Q: The target is a tetratricopeptide repeat protein from Cytophagales, possibly a single domain of it: MSNLSRIDLLKQFVKDEPDNPFNLYALALEYQNTDVGQAVRYFDQLLAQHPEYLPTYFHAAALQAELEAIEKAQVIYKAGIELATAQNDQHSLRELKNAYQNFLFENDLED

The starting design is an antibody Fv: VH: QVQLQQSGTELKKPGASVKISCKATGYSIKDDAVEWIKQRPGHGLEWIGEILPYLELENYNENFKGKATFTANTSSNTVYMQLSSLTSEDSAVYYCARLAFLKALDYWGQGTLVTVSA VL: DIVMTQSQKFMSTSVGDRVSVTCKASQNNPFATAWYQEKPGQSPKTLIYSASKRASGVPDRFTGSASGTDFTLTITNVQSEDLAEYFCQQSSGITITFGGGTKLEIK

The two are predicted to dock like this:
Amino acid sequence: MSNLSRIDLLKQFVKDEPDNPFNLYALALEYQNTDVGQAVRYFDQLLAQHPEYLPTYFHAAALQAELEAIEKAQVIYKAGIELATAQNDQHSLRELKNAYQNFLFENDLED
Amino acid sequence: QVQLQQSGTELKKPGASVKISCKATGYSIKDDAVEWIKQRPGHGLEWIGEILPYLELENYNENFKGKATFTANTSSNTVYMQLSSLTSEDSAVYYCARLAFLKALDYWGQGTLVTVSA
Amino acid sequence: DIVMTQSQKFMSTSVGDRVSVTCKASQNNPFATAWYQEKPGQSPKTLIYSASKRASGVPDRFTGSASGTDFTLTITNVQSEDLAEYFCQQSSGITITFGGGTKLEIK
């Protein structure tokens, strides 16, 4: 396996451990700065198959906001805040709320 | 408007195979997973597996490994399920459905009845 | 693996009534829980996703709720067109699991 890229290895991990959301998450992160279309597809897959995987929400929403997909970004931020609240994850909740407030300010939105 | 149009009713003998098509309109099959579901009277709904053409992935319920095979033709925006070595237990209605962002299965095909009769 | 149990296979009600369809899951995962309606001669249609959110075009007389691993679809002011089979569903990873279904008859 000497010449496989990190992406090829992660794709194999997704095939080997299809129930592990981390592998899809790692692929989305690998792509987010090099192939935005692929990053969006992996984040969308995470939100569809693993809606309870909290780490997705911050990065997926931020990427959609950068792409000017404002309505989609807002839906993802709000869903992430709901999930962090339900999981009693105060660190993630504060992080998501702060990102969401910055997003609203940058786009002249009110909640 | 998203639609999933399936191929028509199939009547097969035991031991044959069948290939069911599911043509998408209103979206590209490269954008979302397509799930396959089996419905027999008295047995409810049973997930067969999924195909993600853009990710080049197919995932199968363990109970259907070796029974079901998924393929896709992206140029015709169509996914397929082939069922091999048919038995009477394969007599069912088969659905394709789209797995959507934050929604479960938001659009369903109309179903394909497969009857396996000696 | 997820197990979804709908212990009531059949229910009978009248127009204007309130009825609740129940589903017990082996896992407490409301974010990956959905309800479907299958009317006679039609394919399934999504009613509820994320345990309590109504899909587009679903009347507000359909309400989803959750308490731990107990999931409930409540129909108020039942209408004749609500004659259907109702399925719960939960997703965990790639796996999708359905309840056995509850057929609602309307007198």
């Amino acid at each position: 396996m000497s010449n496989l890229s990190r992406i090829d290895l992660l794709k194999q991990f997704v095939k080997d451990e299809p129930d592990n959301p981390f592998n899809l998450y790692a692929l989305a992160l690998e792509y987010q700065n090099t192939d935005v279309g692929q990053a969006v597809r992996y984040f969308d897959q995470l939100l569809a198959q693993h809606p309870e995987y909290l780490p997705t929400y911050f990065h997926a929403a931020a990427l959609q906001a950068e792409l000017e997909a404002i309505e989609k970004a807002q839906v993802i931020y709000k869903a992430g805040i709901e999930l962090a609240t339900a999981q009693n994850d105060q660190h993630s909740l504060r992080e998501l709320k702060n990102a969401y407030q910055n997003f609203l300010f940058e786009n002249d939105l009110e909640d | 408007q998203v639609q999933l149009q399936q191929s028509g009713t199939e009547l097969k003998k035991p031991g044959a195979s069948v290939k069911i098509s599911c043509k998408a309109t209103g979206y590209s099959i490269k954008d979302d997973a397509v799930e396959w579901i089996k419905q027999r009277p008295g047995h409810g709904l049973e997930w067969i597996g999924e195909i993600l053409p853009y990710l080049e992935l197919e995932n199968y319920n363990e109970n259907f490994k070796g029974k079901a095979t998924f393929t896709a033709n992206t140029s015709s925006n169509t996914v397929y399920m082939q069922l091999s070595s048919l038995t009477s237990e394969d007599s069912a209605v088969y659905y394709c459905a789209r797995l959507a962002f934050l929604k479960a299965l938001d659009y369903w095909g109309q179903g394909t009845l497969v009857t396996v009769s000696a | 693996d997820i197990v979804m149990t709908q212990s009531q296979k059949f229910m009978s009600t009248s127009v204007g009534d309130r009825v609740s369809v129940t589903c017990k899951a082996s896992q407490n995962n409301p974010f990956a829980t959905a309800w479907y309606q299958e009317k006679p001669g039609q394919s399934p249609k999504t009613l509820i996703y994320s345990a309590s959110k109504r899909a587009s075009g679903v009347p507000d007389r359909f309400t989803g709720s959750a308490s731990g691993t107990d999931f409930t679809l409540t129909i108020t002011n039942v209408q004749s067109e609500d004659l259907a089979e109702y399925f719960c569903q939960q997703s965990s990873g790639i796996t999708i699991t359905f309840g056995g279904g509850t057929k609602l008859e309307i007198k």

A: All structures and binding outcomes here are computed predictions, not measurements.

Q: With each chain numbered sequentially, H: and L: marking heavy and light, and target residues unprefixed, what does L:Phe31Val do?

A: It is predicted to bind far better. In CDR-L1, the phenylalanine lies against Glu82, Leu83 and Ala86. Valine keeps Leu83 but otherwise rests on the loop residues Pro51 and Glu52, while H:Leu102 also gains contact with Pro51. The smaller side chain probably lets the antibody settle against this loop. This variant becomes the parent, the best design so far, on which the next step builds.

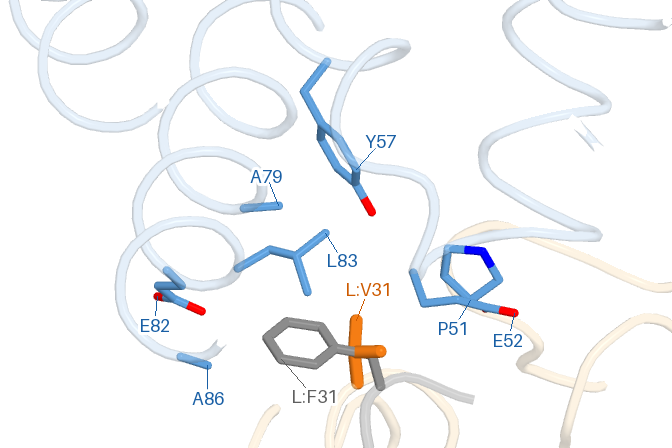
L:Phe31Val near Pro51, Glu52 and Leu83, with the old side chain gray, the new one orange and target residues blue. Here and below, any dashes link polar atoms that lie close in one sampled model; the text follows the consensus of the predictions, so the two can differ.

Q: What about L:Ala32Tyr, next door?

A: The modelled interface deteriorates sharply. Alanine only grazes Pro51. Tyrosine presses on Pro51 and Glu52, but L:Val31 and H:Leu102 both lose Pro51, suggesting that the ring crowds out its neighbours. Alanine stays.

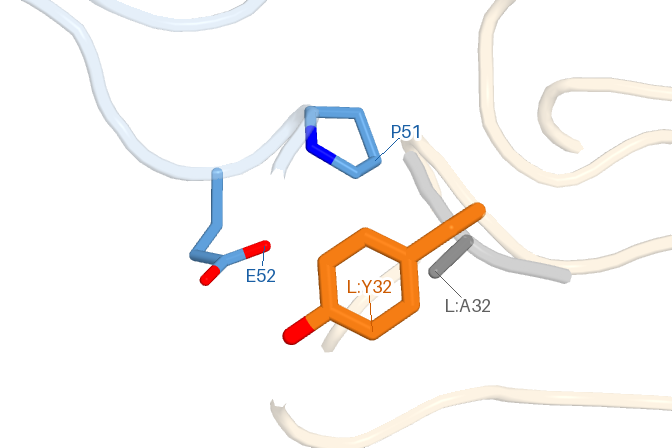
L:Ala32Tyr with Pro51 and Glu52.

Q: And H:Lys103Thr, in CDR-H3?

A: Predicted binding is far worse, and no reliable bound pose emerges. The lysine lies along Gln49 and Pro51, its backbone hydrogen-bonded to that of Ala48. A short, branched threonine may be unable to supply that packing or support the same loop shape. The parent stands.

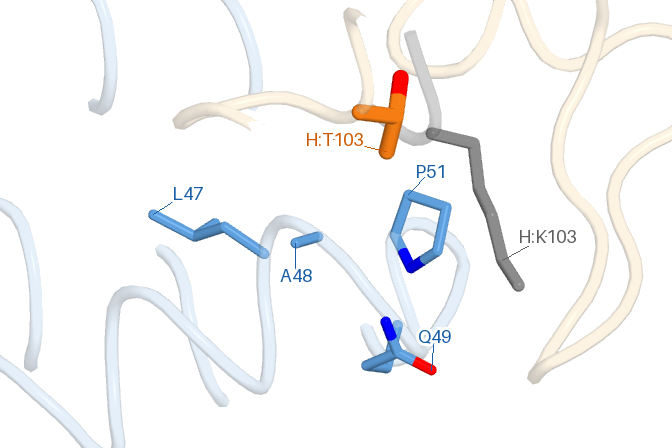
H:Lys103Thr with Leu47, Ala48, Gln49 and Pro51.

Q: How does H:Leu99Arg + L:Gly93Ser fare?

A: The pair is predicted to bind far worse, with no trustworthy placement on the target. In the parent, H:Leu99 of CDR-H3 covers Ala48 and Gln49, while L:Gly93 of CDR-L3 skims Asp19, Gln49, His50 and Glu52. Burying a long, charged arginine could be costly, but this step cannot separate the two substitutions. Neither is kept.

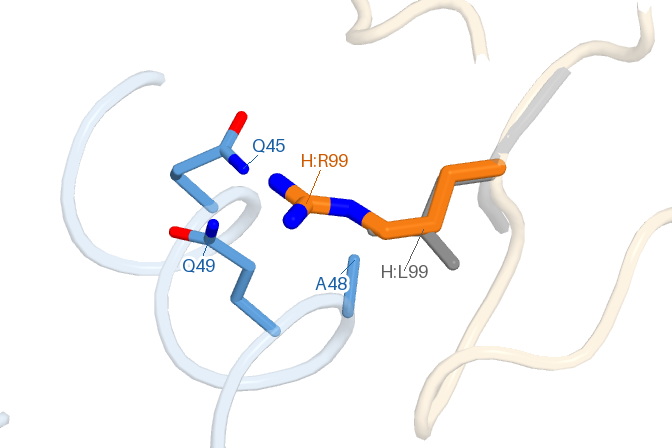
H:Leu99Arg, with the variant laid onto the earlier design's pose, beside Gln45, Ala48 and Gln49.

Q: What happens with H:Leu52Phe, in CDR-H2?

A: The modelled interface deteriorates. Leucine contacts Gln45; phenylalanine reaches Gln49 too, and L:Asn29 gains a hydrogen bond to Glu52. These added contacts do not explain the decline, though a large ring may sit awkwardly between two glutamines. The substitution is dropped.

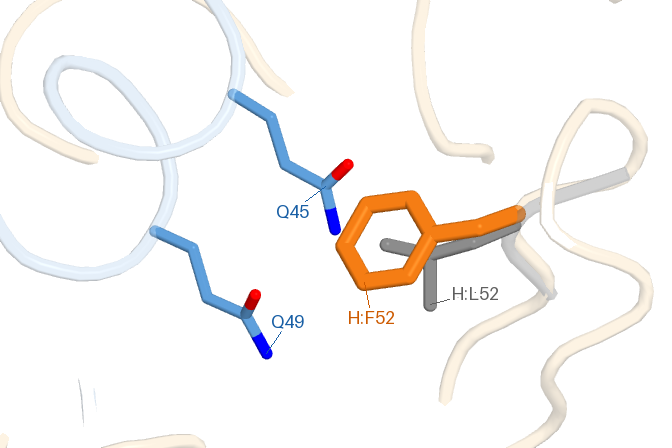
H:Leu52Phe with Gln45 and Gln49.

Q: And H:Tyr54Asp + H:Leu55Ile, further along that loop?

A: Predicted binding is about the same. Tyrosine hydrogen-bonds to Gln38 and rests against Gln38, Arg41 and Tyr42; aspartate trades all this for a salt bridge to Arg41. Position 55 shifts from Leu24 and Tyr42 to Val14 and Pro18. Elsewhere, H:Asn59 gains a hydrogen bond to Asp19 and H:Glu50 loses one to Gln49. Gains and losses seem to cancel, and the parent remains.

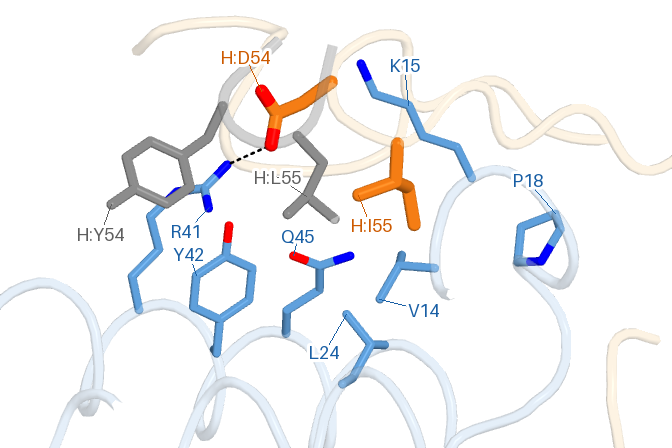
H:Tyr54Asp + H:Leu55Ile with Val14, Pro18, Leu24, Arg41 and Tyr42.

Q: What does H:Tyr54Phe do?

A: This one is predicted to bind better. Removing the hydroxyl gives up Gln38, hydrogen bond included, while the ring stays against Arg41 and Tyr42 on the target helix. That bond was apparently worth little, perhaps too little to repay stripping water from the hydroxyl. H:Phe54 joins L:Val31 in the new parent.

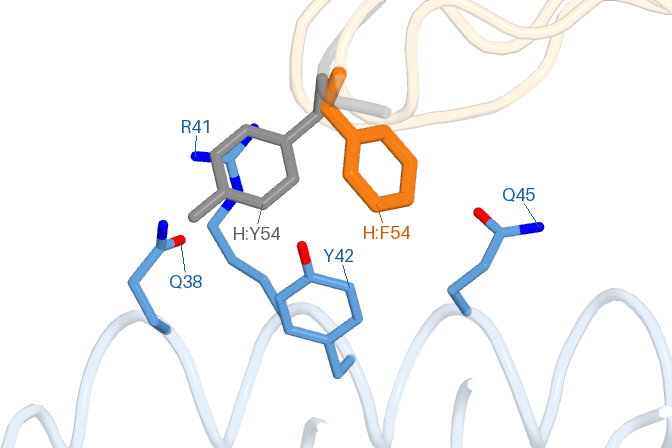
H:Tyr54Phe with Gln38, Arg41 and Tyr42.

Q: What about L:Lys53Thr, in CDR-L2?

A: The modelled interface is essentially unchanged. Lysine forms a salt bridge with Glu82, whereas threonine makes no lasting contact. L:Pro30 picks up Ala86 and L:Val31 lets go of Glu52. The bridge seems dispensable, as ion pairs exposed to water often are, but the parent keeps its lysine.

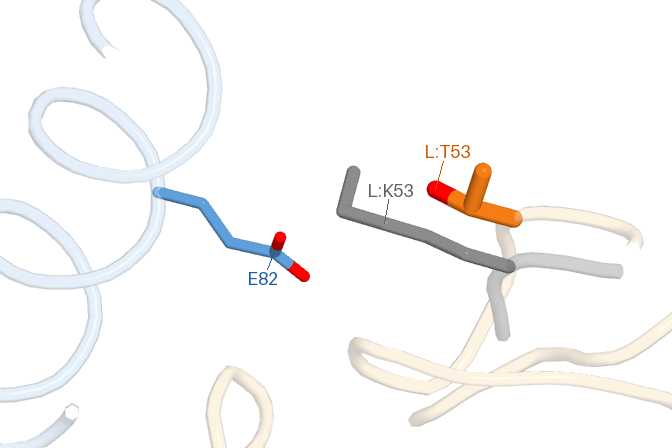
L:Lys53Thr with Glu82.

Q: And H:Leu55Met?

A: There is little change in predicted binding. Both side chains sit on Leu24 and Tyr42, with methionine reaching Val14 in place of Gln45. The salt bridge from H:Glu56 to Lys15 is among the contacts lost. This hydrophobic patch appears to accept either shape, and leucine stays.

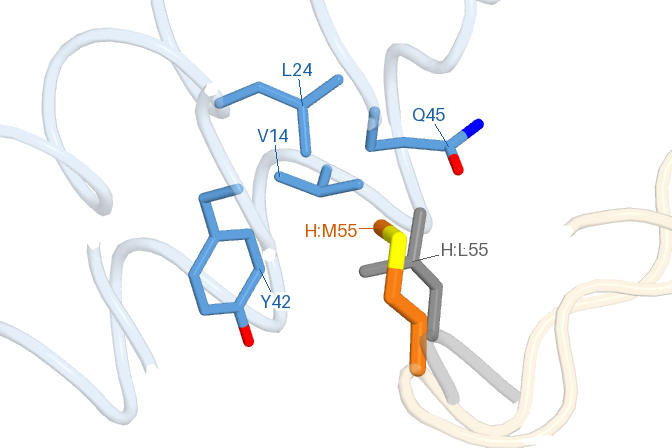
H:Leu55Met with Val14, Leu24, Tyr42 and Gln45.

Q: What comes of H:Phe101Val + H:Leu102Ser, in CDR-H3?

A: The design is predicted to bind far worse, and its pose becomes uncertain. In the parent, H:Phe101 nestles against Leu47 and Val75, while H:Leu102 covers Pro51 and Tyr57 and makes a backbone hydrogen bond with Leu47. Shrinking both probably removes a hydrophobic anchor, though their separate shares are unknown. Both are discarded.

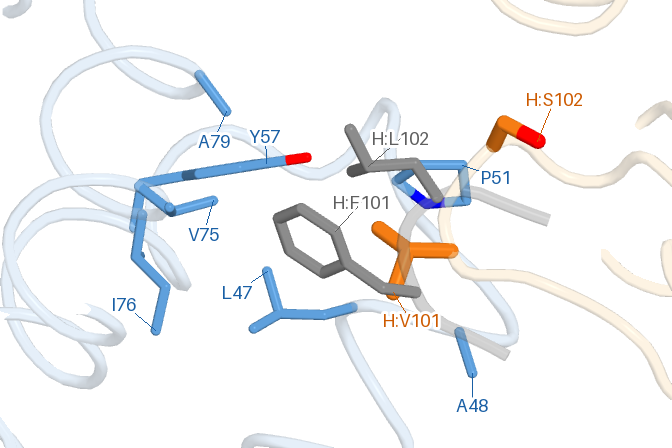
H:Phe101Val + H:Leu102Ser with Leu47, Pro51, Tyr57 and Val75.

Q: How about H:Phe54Ser?

A: A large deterioration shows in the modelled interface. Serine hardly reaches Arg41 and leaves Tyr42, while H:Lys30 loses its backbone hydrogen bond to Arg41 and H:Leu55 slips off Leu24. Serine offers neither a ring's surface nor the charge that may have compensated in the aspartate variant. Phenylalanine stays.

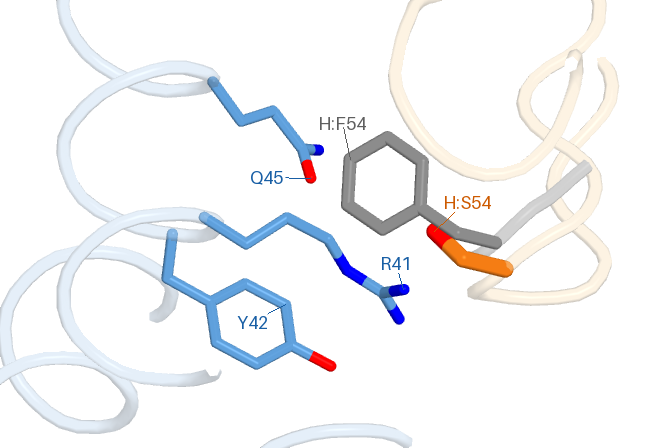
H:Phe54Ser with Arg41, Tyr42 and Gln45.

Q: And L:Asn29Leu, in CDR-L1?

A: It is predicted to bind about as well as the parent. Leucine leans on Glu52, which asparagine only brushes, but L:Val31 loses that same residue. The contact seems merely to change hands, and the substitution is not adopted.

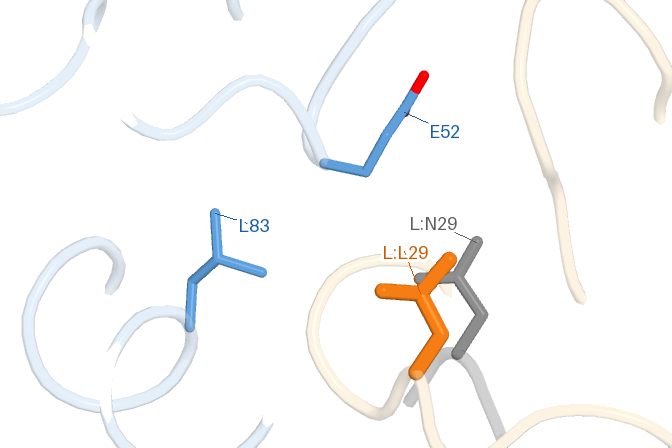
L:Asn29Leu with Glu52 and Leu83.

Q: What does H:Ala100Ser + L:Gly93Ser do?

A: The modelled interface holds roughly steady. Either residue at H:100 scarcely meets Ala48. L:Ser93 exchanges glycine's backbone hydrogen bond to Glu52 for a bond to the Asp19 backbone, while H:Lys103 and L:Ile94 lose backbone bonds to Ala48 and Asp19, respectively. The parent is retained. Since L:Ser93 is tolerated here, H:Arg99 looks the likelier cause of the earlier collapse.

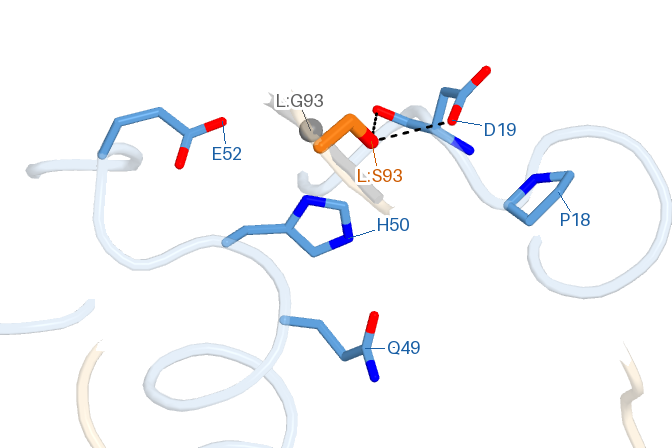
L:Gly93Ser with Asp19, Gln49, His50 and Glu52.

Q: And H:Ala33Ser + H:Leu52Val?

A: Together they are predicted to bind better. In CDR-H1, alanine has no consistent contact, whereas serine hydrogen-bonds to Gln45. Valine, like leucine in this parent, only lightly meets Gln45 and Gln49. The new bond is a plausible cause, but the smaller valine may also help, and neither is tested alone. Both enter the parent.

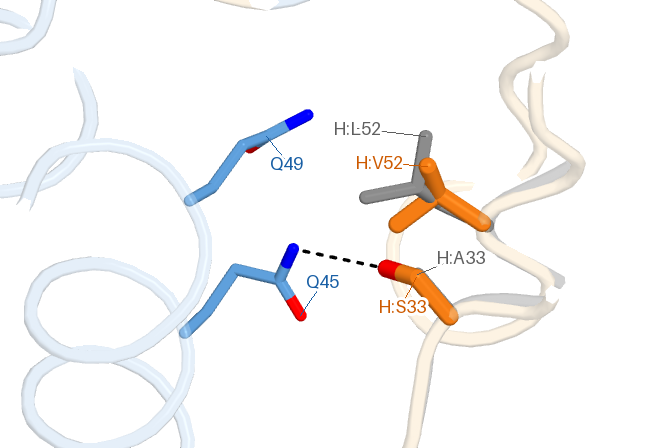
H:Ala33Ser + H:Leu52Val with Gln45 and Gln49.

Q: What about H:Lys103Trp?

A: Predicted binding becomes far worse. Tryptophan contacts Leu47, Pro51 and Tyr57 and hydrogen-bonds to the Leu47 backbone, but gives up lysine's bonds to the Ala48 and Gln49 backbones and its packing on Gln49. Together with the threonine result, this suggests the site suits a long, slender side chain. Lysine stays.

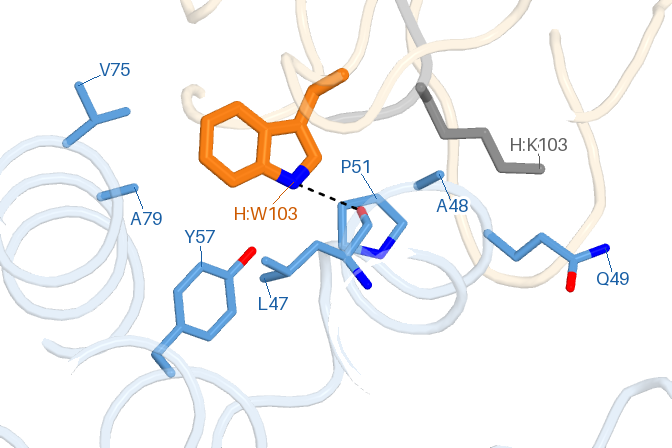
H:Lys103Trp with Leu47, Ala48, Gln49, Pro51 and Tyr57.

Q: And H:Asn59Thr, in CDR-H2?

A: The modelled interface is much as before. Asparagine skirts Pro18 and Gln49, threonine only Pro18. H:Leu57 gains Pro18, while H:Lys30 loses its bond to Arg41. The position seems peripheral, and the parent is unchanged.

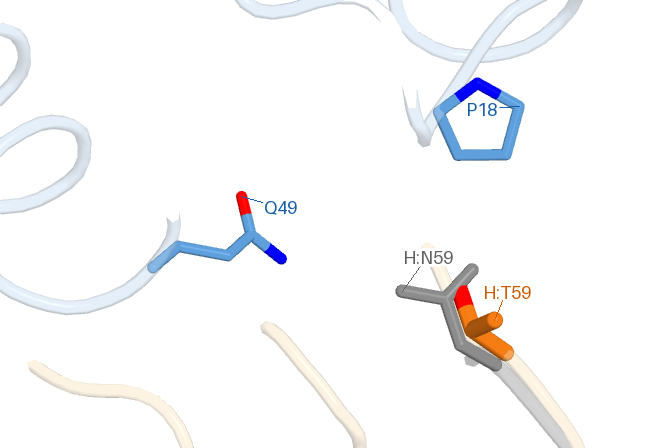
H:Asn59Thr with Pro18 and Gln49.

Q: Which design is best overall?

A: The one carrying L:Phe31Val, H:Tyr54Phe and H:Ala33Ser + H:Leu52Val. It has a confidently modelled interface and is predicted to bind far better than the start: VH: QVQLQQSGTELKKPGASVKISCKATGYSIKDDSVEWIKQRPGHGLEWIGEIVPFLELENYNENFKGKATFTANTSSNTVYMQLSSLTSEDSAVYYCARLAFLKALDYWGQGTLVTVSA VL: DIVMTQSQKFMSTSVGDRVSVTCKASQNNPVATAWYQEKPGQSPKTLIYSASKRASGVPDRFTGSASGTDFTLTITNVQSEDLAEYFCQQSSGITITFGGGTKLEIK

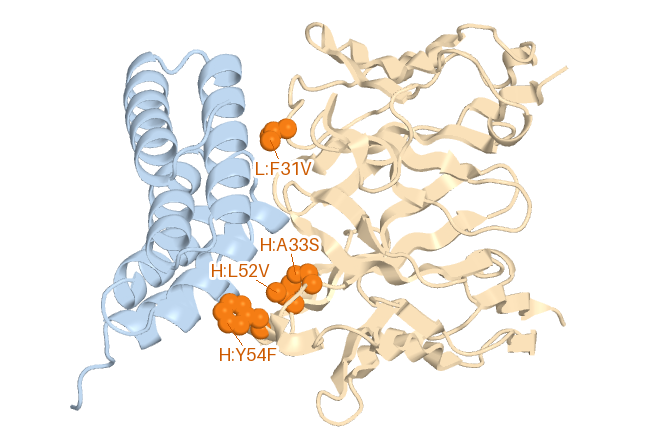
The final complex, with the target pale blue, the binder pale orange and side chains that differ from the start as orange spheres.

Q: What does this target want from a binder?

A: The predictions favor a CDR-H3 fitted closely to the stretch from Leu47 to Pro51. That means hydrophobic H:Leu99, H:Phe101 and H:Leu102, the latter two extending to Val75 and Tyr57, and slender H:Lys103 bonding to the target backbone. Beside them, compact L:Val31 and L:Ala32 suit the Pro51 loop.

On the helix bearing Arg41, Tyr42 and Gln45, they favor phenylalanine at H:54 and a small hydrogen-bonding serine at H:33 paired with valine at H:52. H:55 takes leucine or methionine against Leu24 and Tyr42, while L:29, L:53 and H:59 appear more forgiving.

They disfavor aromatic bulk at L:31, L:32, H:52 and H:103, threonine at H:103, serine at H:54, shrinking H:101 and H:102 together, and probably arginine at H:99. An added contact is no guarantee of better predicted binding, especially when it displaces a neighbour's.